# A nanobody against ribosomal protein uL23

The nanobody covered a surface of Bacillus cereus large ribosomal subunit protein uL23 where the N-terminal segment, a hydrophobic helix end, nearby strand residues and the C-terminal loop come together. Every structure and every statement about binding here comes from computational prediction, not measurement.

Target sequence: MRDPRDIIKRPVITERSMEMMAEKKYTFDVDVKSNKTEVKDALEAIFGVKVEKVNIMNYKPKAKRVGRHAGFTSRRRKAIVKLTADSKEIEIFQGV

Starting nanobody: QVQLVESGGGLVQPGGSLRLSCAASGFTSDNIFFNWYRQVPGQGLEWVTSINSEGGGSYADSVKGRFTVSRDNPKSTVSLQMNSLKPEDTGVYYCMALDFAALFPEHWGQGTQVTVSS

Folding the sequences together gives this model.
Amino acid sequence: MRDPRDIIKRPVITERSMEMMAEKKYTFDVDVKSNKTEVKDALEAIFGVKVEKVNIMNYKPKAKRVGRHAGFTSRRRKAIVKLTADSKEIEIFQGV
Amino acid sequence: QVQLVESGGGLVQPGGSLRLSCAASGFTSDNIFFNWYRQVPGQGLEWVTSINSEGGGSYADSVKGRFTVSRDNPKSTVSLQMNSLKPEDTGVYYCMALDFAALFPEHWGQGTQVTVSS
Repeated sequence: MRDPRDIIKRPVITERSMEMMAEKKYTFDVDVKSNKTEVKDALEAIFGVKVEKVNIMNYKPKAKRVGRHAGFTSRRRKAIVKLTADSKEIEIFQGV
Repeated sequence: QVQLVESGGGLVQPGGSLRLSCAASGFTSDNIFFNWYRQVPGQGLEWVTSINSEGGGSYADSVKGRFTVSRDNPKSTVSLQMNSLKPEDTGVYYCMALDFAALFPEHWGQGTQVTVSS
């Protein structure tokens, strides 16, 4: 497989994503070229969890200026991942 | 302070075996995701294998079936058993760890040299 760190970029932490954790759902920024199978395999490799379902969301680039340069933000892809009932939880940020 | 120290590198003939070790210290939990990367001459840094806190190993296609990653949590060590070594496996092998209790800080060792040559 590819490096799991190239597929799973970072957790997305919002009020809504925190609420969904009660349903064993977790949200991540993922590689823009990743598919559901790669996301599942990478999360299981990183966290040792059991993934039931992956939903992918794509976000369009936005216009951006940096100094005198104009351009676009990169495409973004997010995944909402539901764990199986018998999976352990993902313990990111539990001590914060 | 978090420290990772690799050992076990050396010179070996093609088809031979080596066992690398990564001694970890300064972590406050067992929820650590460990990785091995290698710097191959003339190429960039390449992911080799990972092991999660449950002991599950994942492998790059180039090493799958030849390499085995393991961990010993009481000893705070991660091992990489490398079998059927090829000249293409030559490089500096780095241990890298992520602490799940923090916002994904990467901790890197200083590396150990592996040379596969006849």

Numbering is sequential along each chain, without an antibody scheme. Substitutions always refer to the binder, and each variant was built on and compared with the best design so far.

## Binder contacts around the target helices

The first variant, S50H, replaced a CDR2 serine that grazed target P4. It was expected to reduce affinity sharply. The histidine packed against P4, but binder N52 lost its hydrogen bond to the target E44 backbone and binder E54 left target G48. The larger ring may have displaced its neighbours.

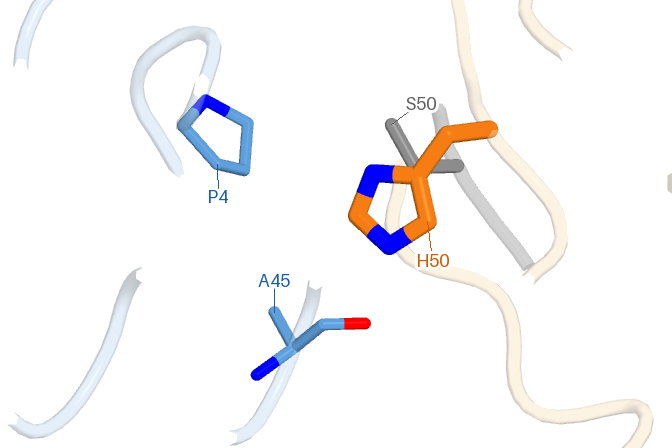
S50H beside target P4 and A45, with the old side chain in gray, the new one in orange and target residues in blue. Here and below, any dashes link polar atoms that lie close in one sampled model; a bond that most other predictions lack is treated as absent in the text.

In CDR1, F33V changed a phenylalanine that lay against target R5 and I46. Expected affinity fell steeply. No reliable binding pose emerged, perhaps because valine was too short to reach across this surface.

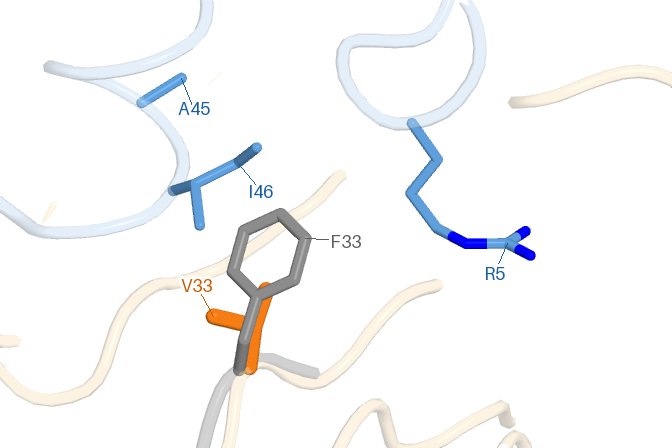
F33V with target R5, A45 and I46.

F33Q changed the same ring, together with Y59E in CDR2, where the tyrosine's backbone hydrogen-bonded to that of target M1. This pair was expected to reduce affinity greatly. The complex could not be modelled confidently. A polar glutamine plausibly suited I46 poorly, though the new charge at 59 may also have mattered.

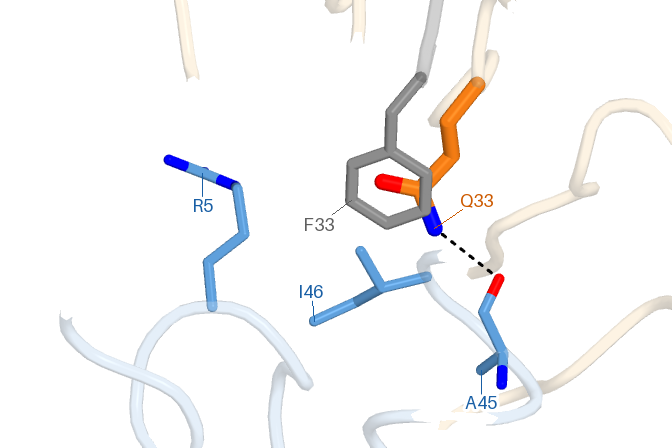
F33Q with target R5, A45 and I46.

S50M and Y59F revisited the serine near target P4 and the tyrosine bonded to target M1. A large reduction in affinity was expected, and the pose was again uncertain. Phenylalanine can make the same backbone bond as tyrosine, so crowding at 50 was the likelier cause, although the substitutions were not separated.

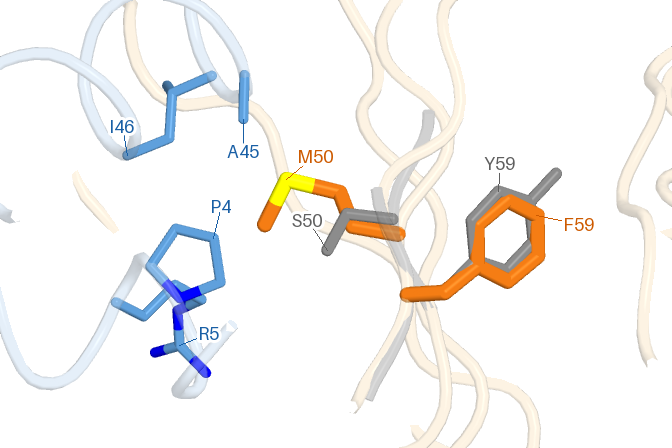
S50M and Y59F with target P4, R5, A45 and I46.

## The hydrophobic patch and its rim

CDR3 residue F100 rested on target I46 and F47. Substituting it with leucine, F100L, was expected to enhance affinity, and the change was carried forward. Leucine kept both partners, while binder F33 gained target A45 and binder F104 gained target R10. Binder N52 lost its bond to target E44, and binder E54 its contact with target G48. A smaller hydrophobic side chain may have let the neighbouring rings settle more closely.

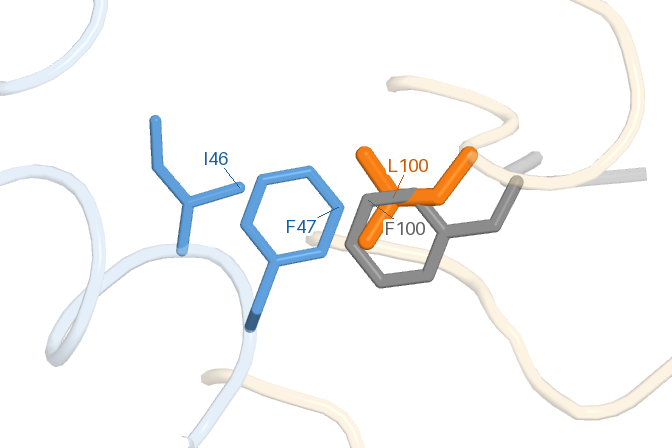
F100L with target I46 and F47.

F33A removed the ring that now covered target P4, A45 and I46. It was expected to reduce affinity severely. Alanine only brushed I46, and added contacts from binder N52 and E54 to target E44 and G48 did not compensate. As with valine, too little side chain seemed to remain.

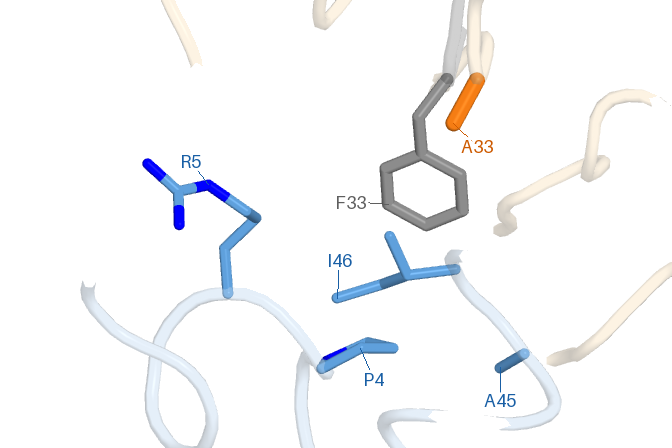
F33A with target P4, R5, A45 and I46.

The next variant combined L100I, at the leucine on target I46 and F47, with A101Y, at an alanine touching target Q94. Expected affinity dropped. The tyrosine packed on target F47, I90, E91 and I92 and hydrogen-bonded to the E91 backbone. However, the isoleucine lost I46, binder F33 shifted from target P4 and A45 to R5, and binder F104 lost target R10. Either substitution could have disturbed the central packing, which the tyrosine's contacts apparently did not repay.

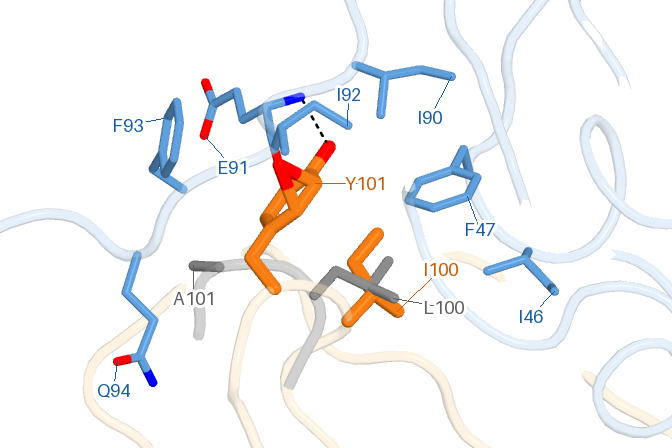
A101Y and L100I with target I46, F47 and I90 through Q94.

S53R altered a serine at the edge of target K88, while E106N altered the glutamate that formed a salt bridge with target R5. Together they were expected to reduce affinity drastically. No dependable pose was found. Placing arginine near a lysine and removing an ion pair could each have been costly.

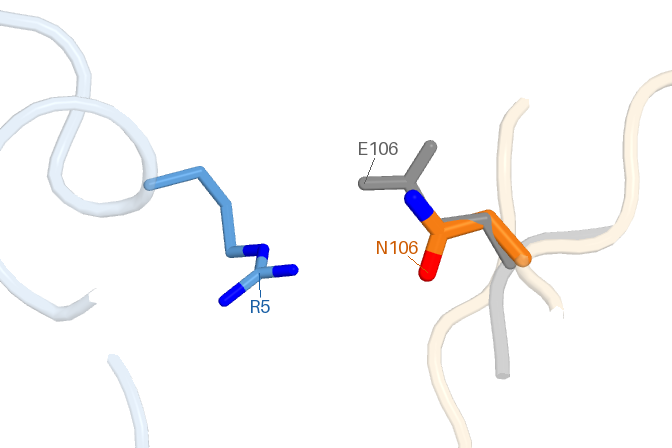
E106N near target R5, with the variant superimposed on the earlier design's pose.

A102L enlarged a CDR3 alanine that had no lasting target contact. Affinity was expected to stay about the same, so the alanine remained. The leucine found no steady partner either, and small gains and losses elsewhere seemed to cancel.

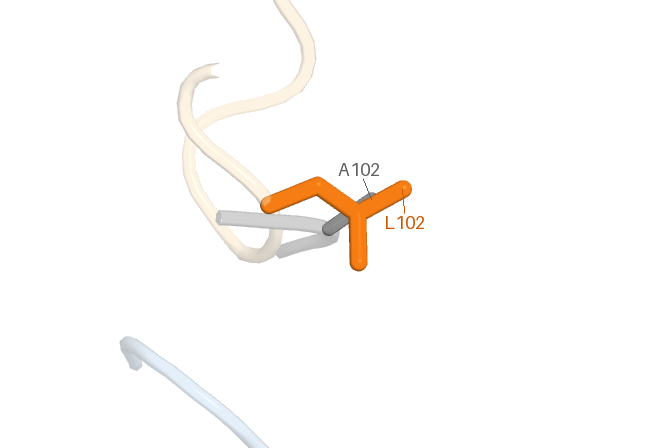
A102L, with no target residue close enough to be drawn.

L100E and L103S replaced the leucine on target I46 and F47 and the leucine on target F93. Expected affinity declined sharply, and the modelling gave no trustworthy pose. A carboxylate and a small hydroxyl side chain were probably poor covers for these nonpolar residues, though their separate costs were unknown.

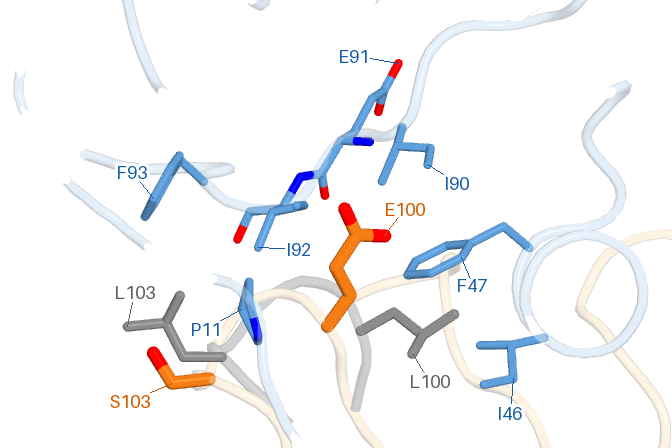
L100E and L103S near target P11, I46, F47 and I90 through F93, with the variant superimposed on the earlier design's pose.

## Around the target's C-terminal loop

A101L changed the alanine beside target Q94, and P105I changed a proline with no steady target contact. The pair was expected to enhance affinity, and both joined F100L in the best design so far. L101 packed against target E91 and F93, and binder N31 gained a hydrogen bond to E91. I105 still had no steady partner. The leucine's packing offered one explanation, but removing proline could also have reshaped CDR3, so neither earned sole credit.

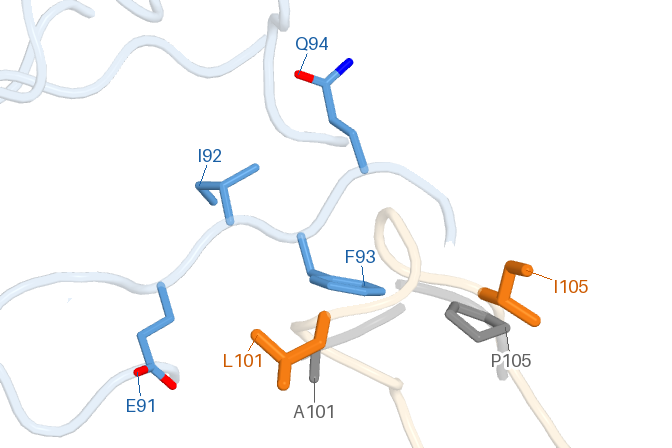
A101L and P105I with target E91, I92, F93 and Q94.

L101E then replaced that leucine on target E91 and F93, while F104Y added a hydroxyl to the ring on target R10, P11 and F47. This variant was expected to reduce affinity. E101 sat near the like charge of target E91, the bond from binder N31 disappeared, and Y104 kept P11 and F47 but lost R10. Charge repulsion was a plausible cause, although the tyrosine may have contributed.

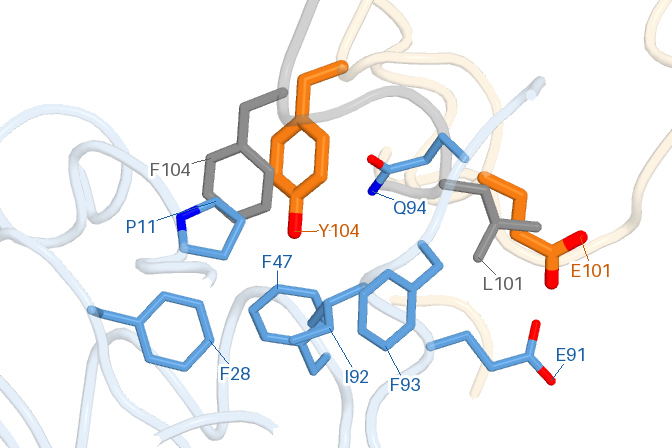
F104Y and L101E with target P11, F28, F47 and E91 through Q94.

S53N, at the serine skimming target K88, came with L100F, at the leucine on target I46 and F47. A large loss of affinity was expected. N53 made no steady contact. F100 kept both partners, but binder F33 lost target P4 and A45, and binder N31 lost target E91. This agreed with the earlier preference for leucine at 100, without excluding a cost from the asparagine.

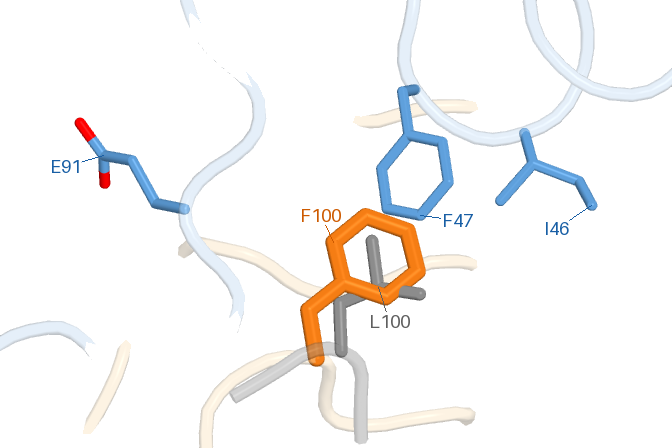
L100F with target I46, F47 and E91.

In CDR1, N31Y replaced the asparagine hydrogen-bonded to target E91. Expected affinity was essentially unchanged, and the substitution was not kept. The tyrosine packed on target F47 and E91 and bonded to the E91 backbone, apparently an even trade.

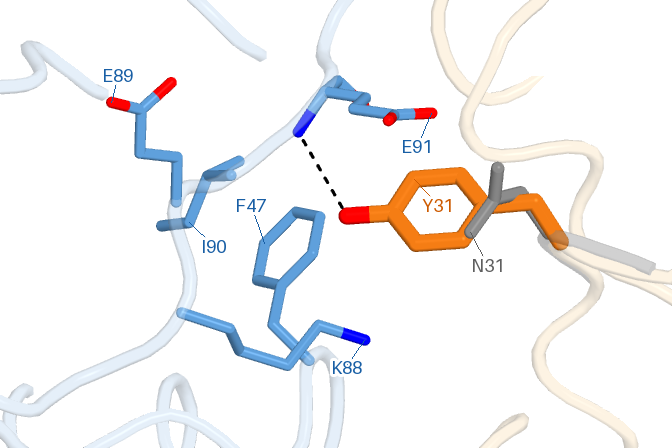
N31Y with target F47 and K88 through E91.

## The helix end and the N-terminus

N52G removed the CDR2 side chain that hydrogen-bonded to the target A45 backbone. It was expected to reduce affinity. Glycine made only glancing contact with target A45 and I46, though binder E54 regained target G48. Backbone carbonyls at a helix end often lack partners, so the asparagine had probably supplied a useful one.

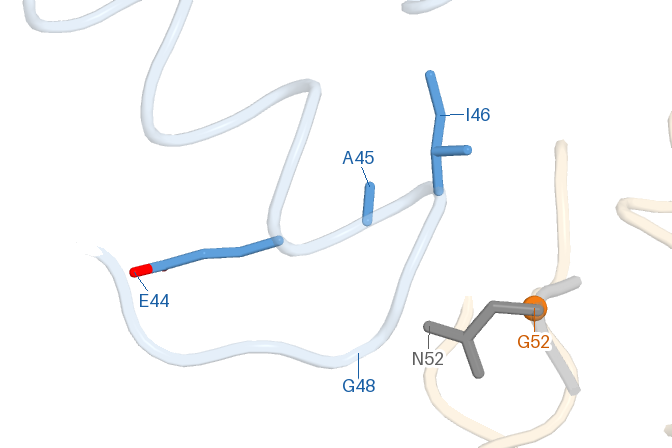
N52G with target E44, A45, I46 and G48.

F33L changed the ring on target P4, A45 and I46, alongside Y59F at the backbone link to target M1. Little difference in affinity was expected, and neither substitution was retained. L33 packed only on I46, while F59 preserved the backbone bond. Leucine seemed to offer enough nonpolar reach where valine and alanine had not. The tolerance of F59 also pointed to S50M as the problem in the earlier pair.

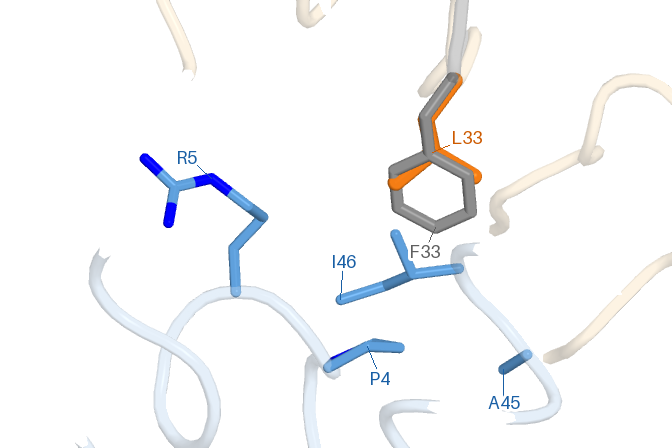
F33L with target P4, R5, A45 and I46.

## The whole interface

The best design overall carried F100L, A101L and P105I. It had a confidently modelled interface and was expected to enhance affinity greatly over the starting nanobody.

Final nanobody: QVQLVESGGGLVQPGGSLRLSCAASGFTSDNIFFNWYRQVPGQGLEWVTSINSEGGGSYADSVKGRFTVSRDNPKSTVSLQMNSLKPEDTGVYYCMALDLLALFIEHWGQGTQVTVSS

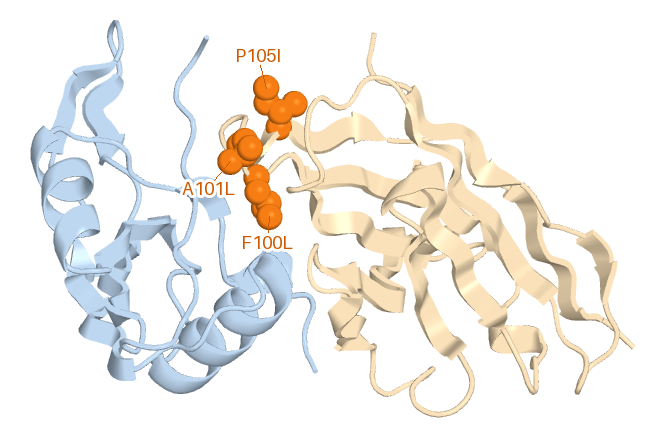
The final complex, with the target in pale blue, the binder in pale orange and side chains that differ from the start as orange spheres.

The predictions favored well-fitted hydrophobic cover of target I46 and F47: leucine at binder position 100, phenylalanine or leucine at 33, and F104 extending to target R10 and P11. Leucine at 101, tested together with isoleucine at 105, covered target E91 and F93.

Around this core, the favored design kept binder N52 bonded to the target A45 backbone, and salt bridges from binder E54 to target K88 and binder E106 to target R5. Binder Y37, W47, Y59 and D61 held the target's N-terminal segment, although Y37, W47, E54 and D61 were never varied.

The predictions argued against bulk at binder position 50, short side chains at 33 and glycine at 52. Less directly, from paired substitutions, they disfavored polar residues over the hydrophobic patch, like charges beside target E91 or K88, and losing the salt bridge to target R5.